# Antibody swaps against a peptidase C39-like protein

The starting design was an antibody Fv, modelled with its light chain making most of the contact with an Enterobacterales peptidase C39-like domain-containing protein.

Target: MTKDSGIVASQQGDLDCLCGAYSLVNMMSYLFDGRIKRRPLMRTLLKEFSYEWSLDEWLTLGLDGHQMDYLIENVITTGYYAKHFPLIITHPFRQRKILTHRTIFREMEQFLGHQDNHFSRLILIGTQYHWSLVKSMDEQYLYFHDSGGQPRLRKSRYSLKPGHGHQLFTHCIYFIEREF

Starting design: VH: EVQLQESGPSLVKPSQTLSLTCSVTGDSRSPASSSWIRKFPGNKLEYMGYIDDNEYTLYHPSLKSRISITRDTSKNQYYLQLNSVTTEDTATYYCARSTLRYWGQGTSVTVSS VL: DIVLTQSPATLSVTPGDSVSLSCRASQSVLSFFHWYQQKSHESPRLLIKYAKKRASGIPSRFSGSGSGTDFTLSINSVETEDFGMYFCQQKFGYPPTFGGGTKLEIK

Computed backbone of the complex, before any changes:
């Protein structure tokens, strides 16, 4: 289990920083039972991004929260996808002045709730390293529907402060429900 | 078009068990989650509980000791059983899909001696 | 449990009036908040979903607003078929809970 040097080889995808786009594609596929054609959605996301930013910037730097919002607002929640695959995306913590690790995860657990929500609800979270989709959680873990293959991570591995580990950006948390 | 219809007795004596059936038609997505809701005299609505497609149940805490929700997937039917009823259980009982978008017509149940 | 408080309990109006019904939640429910109408001898009917979106088949005179804890249902130019009970409901968390209702009645 222990690595001998702490040096880790780059994995496929580490240098292309496409996890944000894959998270949006995987979100739509998950919430709509695979009825979304993934490649056309990816092309639409790339095209829309290129109107505002260079593609080499995306491929090397990834998406920040503003760019994620732009893609959601201009591809997911408008036009073809909004008409045929309607969903609700909310930003639970952007207007909150005082937030704690405990409060954030308690509200996330409340939103994801019981098993019947795991096909109709997801939480998208952004950290300094990765965009992740949370499909369920228990007292100790978040469980992911993630492009990087990570199945779960302990809540304690997240921090609201910069430092070692996963810094959770409170402005980059989205509560998502397939519209009924 | 999803349609739900409740059925069962309209009068039940105190201390007896209330048993209701919800029959669902027009829904090709089975198994699926269904909920029971009741409306008391005076128009107060109370969510009672649900059963999901894996037969996992969640019950309102005040009812937990005496409620049971079950299903028969082959008949596309859902069942509510409420034990040890009192006059305070007099209400109109509805079944609904778990999203609460589609509701049955309701069945009125009076608990009296 | 998330408590929803509706006001007023009763609203007496003449057809053609415009009215607003209020609902307040004990904690934020974001936009996971819905309005139902129940006429006499009928089951509840979904009017507004996600605070602001009219359900299919609902006339444009109905509209919803609000987010978080404070929500409003508006009816522009009340028609005779609009009289009845109106319930707010949250489905942010489980269990879903309902407000106590507002009765819209003819003056």
């Amino acid at each position: 289990m222990t690595k001998d040097s702490g040096i880790v080889a780059s994995q496929q995808g580490d240098l292309d920083c496409l996890c944000g786009a894959y998270s949006l594609v995987n979100m739509m596929s998950y919430l709509f039972d695979g009825r979304i054609k993934r490649r056309p959605l990816m092309r639409t996301l790339l095209k829309e991004f290129s109107y505002e930013w260079s593609l080499d910037e995306w491929l090397t730097l990834g998406l920040d929260g503003h760019q994620m919002d732009y893609l959601i607002e201009n591809v997911i929640t408008t036009g073809y996808y909004a008409k045929h695959f309607p969903l609700i995306i909310t930003h639970p913590f952007r207007q909150r002045k005082i937030l704690t690790h405990r409060t954030i995860f308690r509200e996330m657990e409340q939103f994801l709730g019981h098993q019947d929500n795991h096909f109709s609800r997801l939480i998208l979270i952004g950290t300094q390293y990765h965009w992740s989709l949370v499909k369920s959680m228990d007292e100790q873990y978040l469980y992911f529907h993630d492009s990087g293959g990570q199945p779960r991570l302990r809540k304690s591995r997240y921090s609201l402060k910069p430092g070692h580990g996963h810094q959770l950006f409170t402005h980059c948390i989205y509560f998502i429900e397939r519209e009924f | 078009e999803v349609q739900l219809q409740e059925s069962g007795p309209s009068l039940v004596k105190p201390s007896q068990t209330l048993s209701l059936t919800c029959s669902v038609t027009g829904d090709s997505r089975s198994p699926a989650s269904s909920s029971w809701i009741r409306k008391f005299p005076g128009n107060k609505l109370e969510y009672m509980g649900y059963i999901d497609d894996n037969e996992y149940t969640l019950y309102h805490p005040s009812l937990k000791s005496r409620i049971s929700i079950t299903r028969d997937t082959s008949k596309n039917q859902y069942y509510l059983q409420l034990n040890s009823v009192t006059t305070e259980d007099t209400a109109t009982y509805y079944c609904a899909r778990s999203t609460l978008r589609y509701w049955g017509q309701g069945t009125s149940v009076t608990v009296s001696s | 449990d998330i408590v929803l408080t509706q006001s007023p309990a009763t609203l007496s109006v003449t057809p053609g009036d415009s009215v607003s019904l209020s609902c307040r939640a004990s904690q934020s429910v974001l936009s996971f908040f819905h309005w139902y109408q129940q006429k006499s001898h009928e089951s509840p009917r979904l009017l507004i979903k996600y605070a602001k979106k009219r359900a299919s088949g609902i006339p444009s005179r109905f509209s919803g607003s609000g987010s978080g804890t404070d929500f409003t249902l508006s009816i522009n130019s009340v028609e005779t078929e609009d009289f009845g009970m109106y319930f707010c409901q949250q489905k942010f968390g489980y269990p879903p809970t309902f407000g106590g209702g507002t009765k819209l009645e003819i003056k």

Structures and binding outcomes alike were computed, not measured. Numbering is sequential along each chain, and contact partners below are always target residues.

Light-chain CDR-L1 and CDR-L2 lay across the target's strands at Ile88, Thr90 and Glu177 and its tail, Glu179 and Phe180. CDR-L3 met the helix carrying Gln110 and Phe111, while the heavy chain touched His114, Asp116 and Phe180. Each mutant was built on the incumbent, the best design so far.

## Light-chain Tyr50 to His

This tyrosine packed against Ile88, Glu177, Glu179 and Phe180 and hydrogen-bonded to Glu177. Computed binding went down sharply, leaving no reliable pose. The shorter histidine probably could not span those partners.

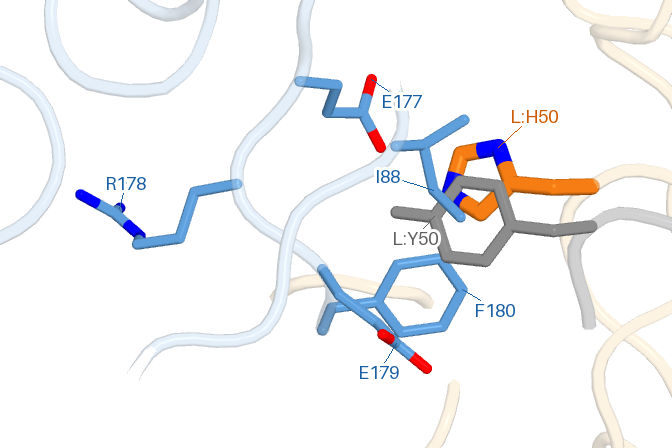
Light-chain Tyr50 to His, overlaid on the earlier pose near Ile88 and Glu177 (old side chain gray, new orange, target blue). Here and below, any dashes link polar atoms that lie close in one sampled model; a bond that most other predictions lack is treated as absent in the text.

## Heavy-chain Ser33 to Lys and Ser98 to Gly, light-chain Lys53 to Arg

Both serines grazed Asp116, while Lys53 packed on Ile88 and salt-bridged Glu179. The mutant ranked far worse. Arginine kept the charge, but with three swaps and no dependable pose, the cause was unclear.

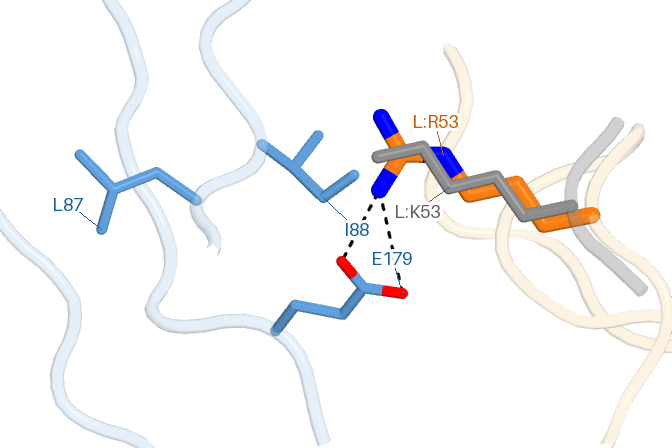
Light-chain Lys53 to Arg beside Ile88 and Glu179.

## Heavy-chain Asp52 to Asn, light-chain Leu30 to Ser and Phe32 to Arg

Asp52 brushed Asp116. Leu30 covered Thr90, Pro92 and Phe175, and Phe32 covered Ile88, Thr90, Phe111 and Glu177. A much weaker binder was expected, and its placement was uncertain. Polar replacements plausibly suited this largely nonpolar patch poorly.

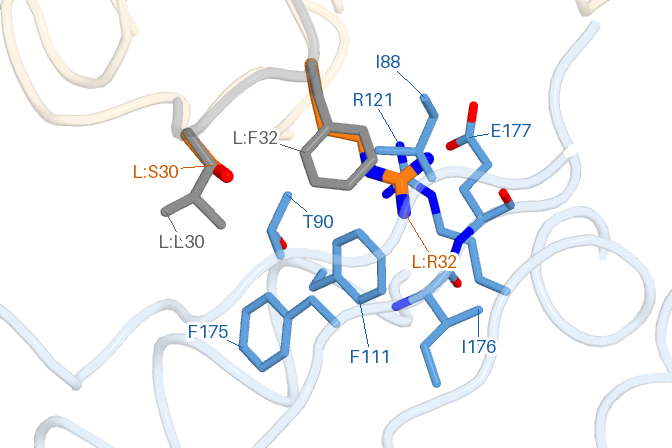
Light-chain Phe32 to Arg and Leu30 to Ser, overlaid near Thr90, Phe111 and Phe175.

## Heavy-chain Thr99 to Phe, light-chain Tyr50 to Met and Lys53 to Tyr

Thr99 and Tyr50 both touched Phe180, and Lys53 paired with Glu179. Computed binding fell steeply, without a credible pose. Losing the tyrosine hydroxyl and the lysine charge may have cost the hold on both glutamates.

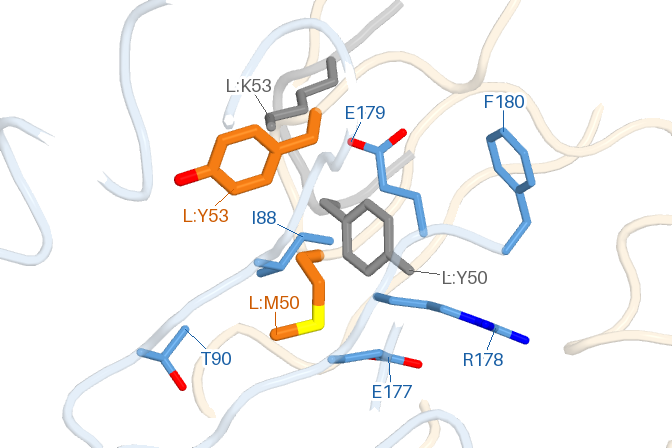
Light-chain Tyr50 to Met and Lys53 to Tyr near Ile88, Glu177 and Glu179.

## Light-chain His34 to Arg, Phe92 to Ser and Tyr94 to Glu

These rings rested on Phe180, on Gln110, Phe111 and Phe175, and on His114, respectively. The mutant ranked much worse and could not be placed reliably. Removing three rings probably stripped away too much packing.

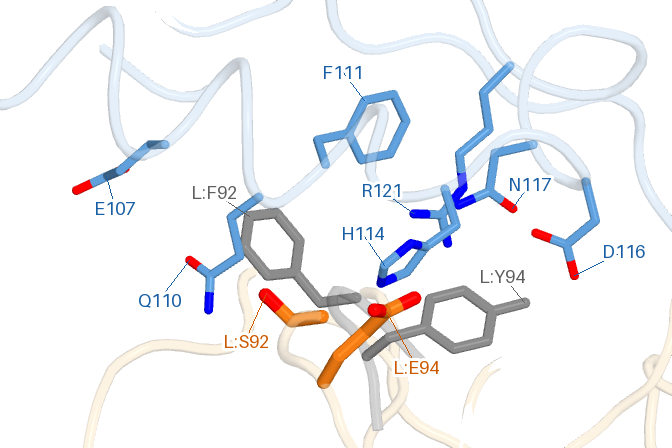
Light-chain Phe92 to Ser and Tyr94 to Glu, overlaid near Gln110, Phe111 and His114.

## Light-chain Tyr50 to Leu

The tyrosine bridged Ile88 and the target's tail. With leucine, computed binding dropped a long way and the pose became uncertain. Hydrophobicity alone seemed insufficient: leucine has neither a flat ring nor a donor for Glu177.

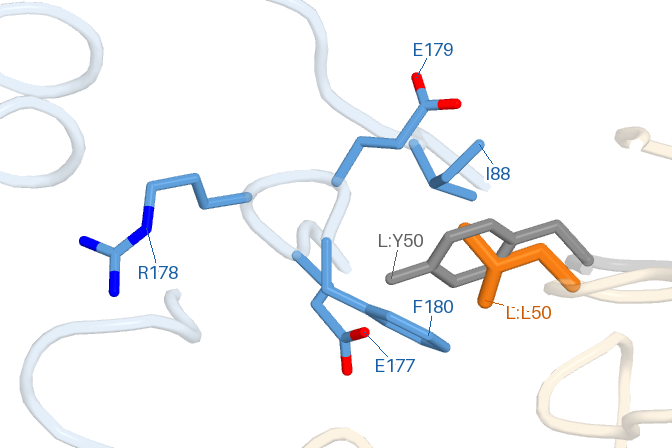
Light-chain Tyr50 to Leu, overlaid near Ile88, Glu177 and Phe180.

## Heavy-chain Leu58 to Tyr, light-chain Phe32 to Tyr and Lys49 to Asn

Leu58 touched His114, Phe32 lay against Ile88, Thr90 and Phe111, and framework Lys49 held Glu179 and Phe180. The mutant ranked about level, so the incumbent stayed.

The pose shifted. Tyr32 hydrogen-bonded to Thr90 and still packed on Phe111, but Tyr58 and Asn49 made no lasting contact, and light-chain Gln27 lost its bond to Gln110. Heavy-chain Ser33 and Tyr50 reached Phe180, and heavy-chain Asp52 salt-bridged Arg178. Gains and losses apparently balanced.

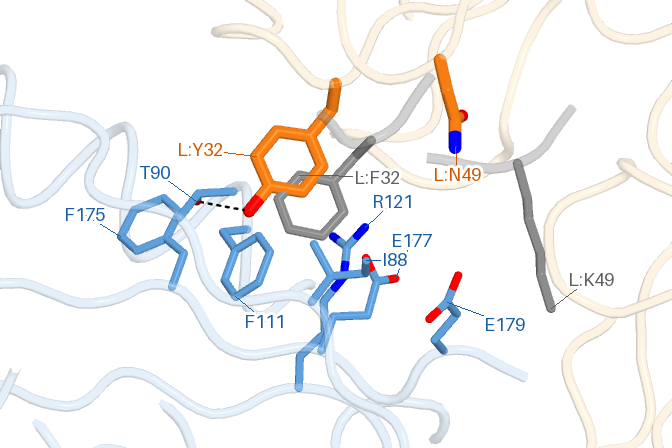
Light-chain Phe32 to Tyr and Lys49 to Asn near Thr90, Phe111 and Glu179.

## Heavy-chain Asp52 to Asn, light-chain Phe32 to Met and Tyr50 to Ala

Asp52 skimmed Asp116, while both rings packed on Ile88 and Glu177. This was expected to be a far weaker binder, with no trustworthy pose. Removing both rings probably left that strand surface uncovered.

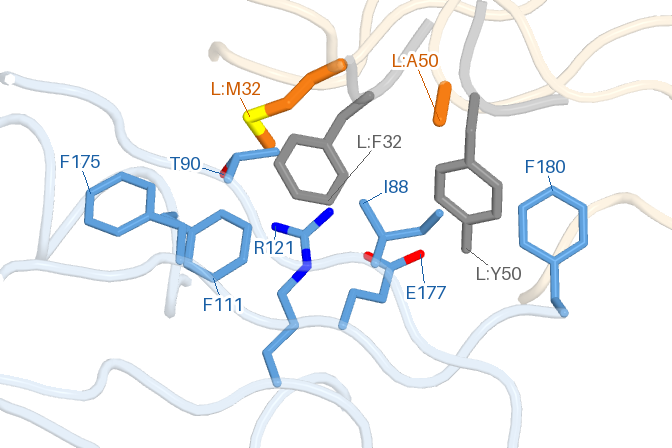
Light-chain Phe32 to Met and Tyr50 to Ala, overlaid near Ile88, Phe111 and Glu177.

## Heavy-chain Tyr50 to Glu and Arg101 to His, light-chain Tyr50 to Arg

Heavy-chain Tyr50 touched Asp116, Arg101 had no stable partner, and light-chain Tyr50 bonded to Glu177. The mutant ranked far worse, its pose unresolved. Glutamate might have repelled Asp116, although losing the light-chain ring could have been enough.

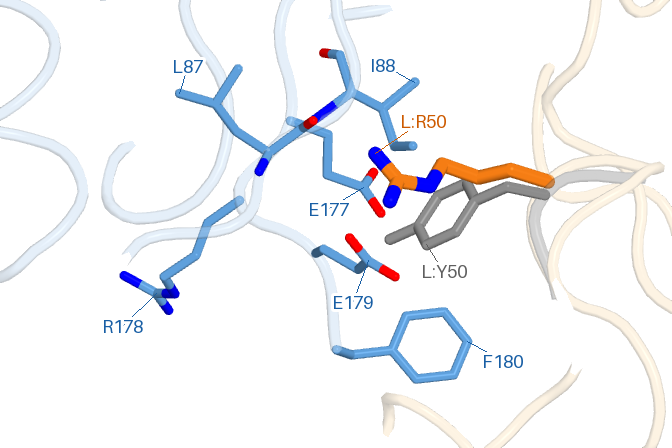
Light-chain Tyr50 to Arg, overlaid near Ile88, Glu177 and Glu179.

## Heavy-chain Thr99 to Val

Thr99 packed against Phe180. Computed binding was essentially unchanged, and the swap was not kept. The similarly shaped valine made the same contact, suggesting that the hydroxyl mattered little.

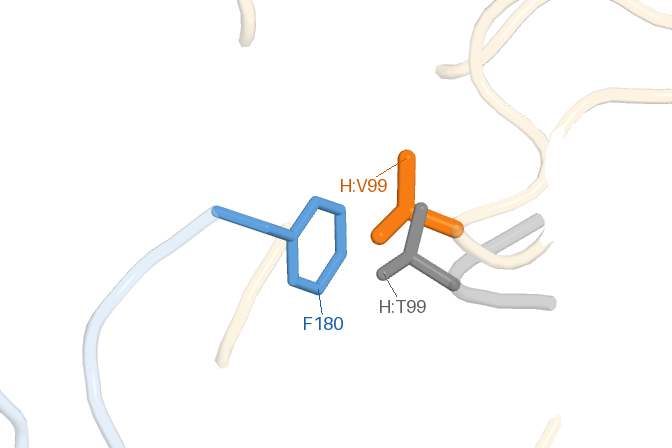
Heavy-chain Thr99 to Val beside Phe180.

## Heavy-chain Asp52 to Pro, light-chain Tyr50 to Phe and Phe92 to Trp

Asp52 grazed Asp116, Tyr50 bonded to Glu177, and Phe92 packed on Gln110, Phe111 and Phe175. Computed binding went down heavily, and no convincing pose emerged. The missing hydroxyl, the bulkier tryptophan or a proline-distorted loop could each have been responsible.

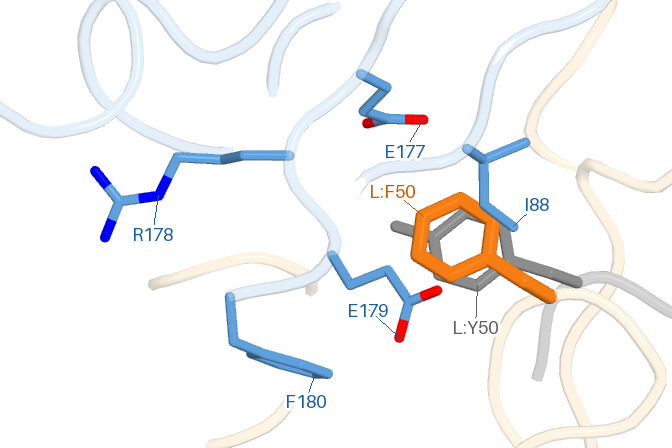
Light-chain Tyr50 to Phe near Ile88, Glu177 and Phe180.

## Heavy-chain Glu55 to Gly and Thr57 to Val, light-chain Lys91 to Ser

Neither heavy-chain residue had a steady partner, and Lys91 hydrogen-bonded to Arg121 through its backbone. The mutant ranked better and became the incumbent.

Ser91 kept that bond, while Gly55 and Val57 made no stable contact. Removing a positive charge near Arg121 may have helped, but the contacts did not explain the gain, and no swap was tested alone.

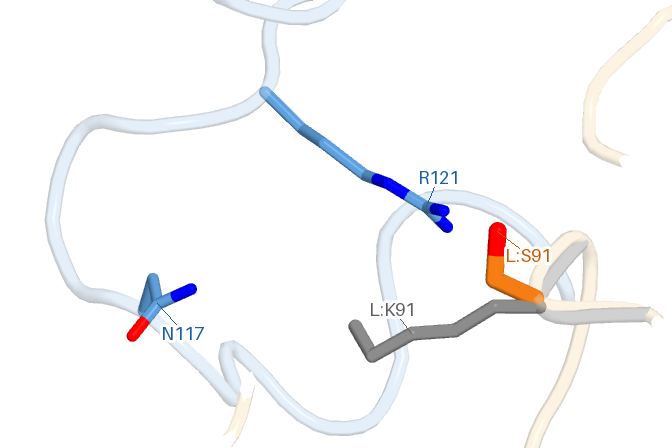
Light-chain Lys91 to Ser beside Asn117 and Arg121.

## Heavy-chain Ser98 to Leu, light-chain Lys49 to Gln and Tyr50 to Leu

Ser98 brushed Asp116, and Lys49 salt-bridged Glu179. Both Lys49 and Tyr50 now hydrogen-bonded to the Phe180 backbone. A much weaker binder was expected, with no clear placement. The earlier single leucine swap suggested that replacing Tyr50 was sufficient.

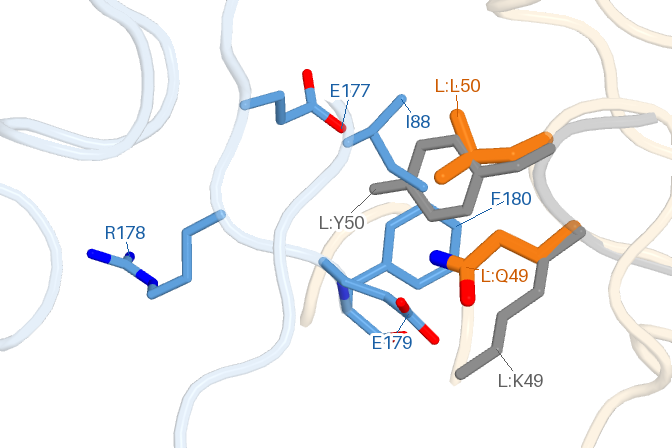
Light-chain Tyr50 to Leu and Lys49 to Gln, overlaid near Glu177, Glu179 and Phe180.

## Heavy-chain Thr99 to Ala, light-chain Phe32 to Val and Tyr50 to Arg

Thr99 touched Phe180, and the two rings shared Ile88 and Glu177. The mutant ranked far below the incumbent and lacked a reliable pose. Lost aromatic packing was again a likely cause.

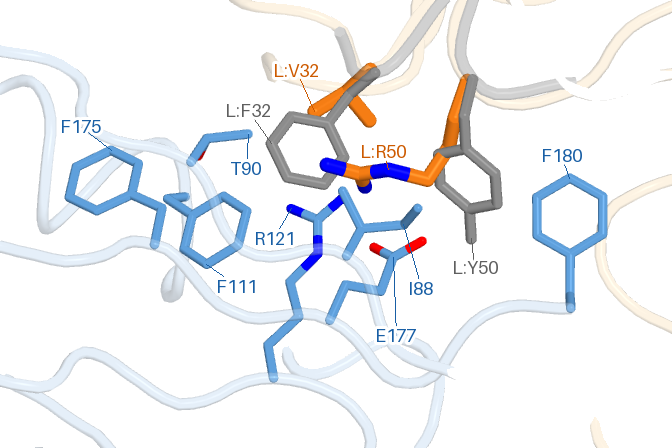
Light-chain Tyr50 to Arg and Phe32 to Val, overlaid near Ile88, Phe111 and Glu177.

## Light-chain Ser31 to Arg

Ser31 only just reached Ile88 and Thr90. Computed binding went up, making this the incumbent. Arg31 packed on both residues, although light-chain Lys49 stopped packing on Glu179. With no new salt bridge, the benefit probably came from the longer side chain covering more surface.

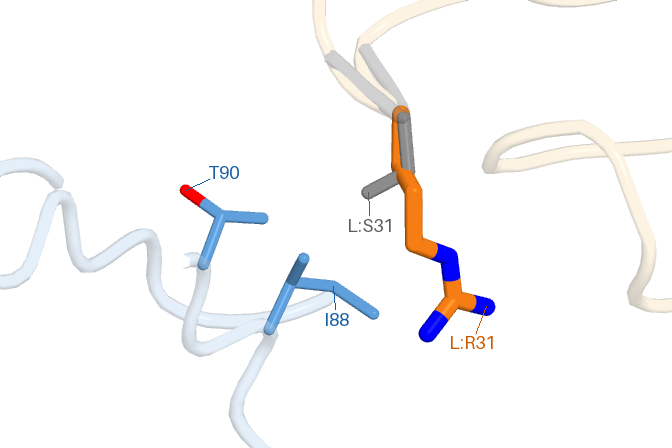
Light-chain Ser31 to Arg beside Ile88 and Thr90.

## Light-chain Tyr50 to Arg

The tyrosine still packed between Ile88 and the tail, bonding to Glu177 and the Phe180 backbone. Computed binding plunged, and the pose was no longer dependable. Even beside two glutamates, a flexible positive side chain apparently could not replace the ring and its hydroxyl.

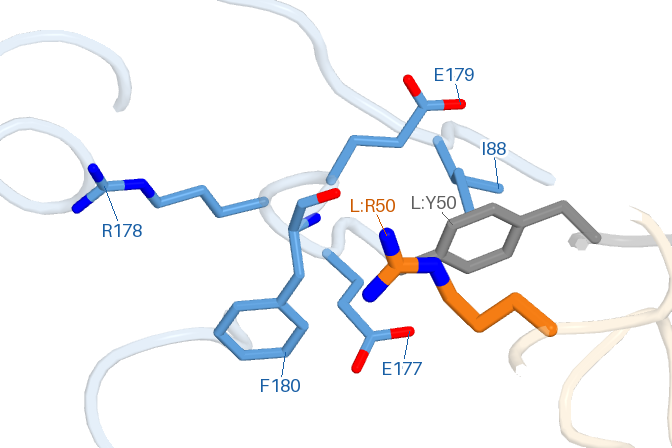
Light-chain Tyr50 to Arg near Glu177, Glu179 and Phe180.

## What the predictions favor

The best design carried heavy-chain Glu55 to Gly and Thr57 to Val, plus light-chain Ser31 to Arg and Lys91 to Ser. It ranked better than the start, with a confidently predicted interface.

Final design: VH: EVQLQESGPSLVKPSQTLSLTCSVTGDSRSPASSSWIRKFPGNKLEYMGYIDDNGYVLYHPSLKSRISITRDTSKNQYYLQLNSVTTEDTATYYCARSTLRYWGQGTSVTVSS VL: DIVLTQSPATLSVTPGDSVSLSCRASQSVLRFFHWYQQKSHESPRLLIKYAKKRASGIPSRFSGSGSGTDFTLSINSVETEDFGMYFCQQSFGYPPTFGGGTKLEIK

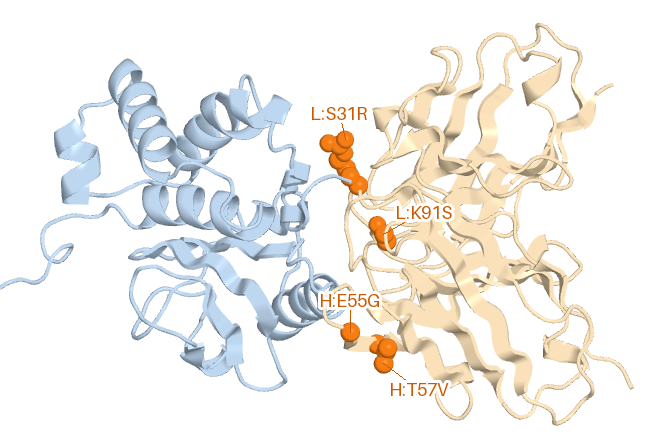
The final complex, with the target pale blue, the binder pale orange and changed side chains as orange spheres.

The predictions most clearly favored tyrosine at light-chain 50, packing on Ile88 and Phe180 while hydrogen-bonding to Glu177. Histidine, leucine and arginine each ranked far worse as single swaps.

They also favored a long side chain at light-chain 31, over Ile88 and Thr90. Evidence from combined swaps supported nonpolar packing from light-chain Leu30, Phe32 and Phe92 around Phe111 and Phe175, with tyrosine tolerated at 32 in a shifted pose. Light-chain Lys49 and Lys53 complemented Glu179, although Lys49 was dispensable in that shifted mutant. Serine sufficed for the backbone contact at light-chain 91, and either threonine or valine suited heavy-chain 99 against Phe180.

Above all, the predictions argued against replacing light-chain Tyr50 or trading the interface's rings for small or charged residues.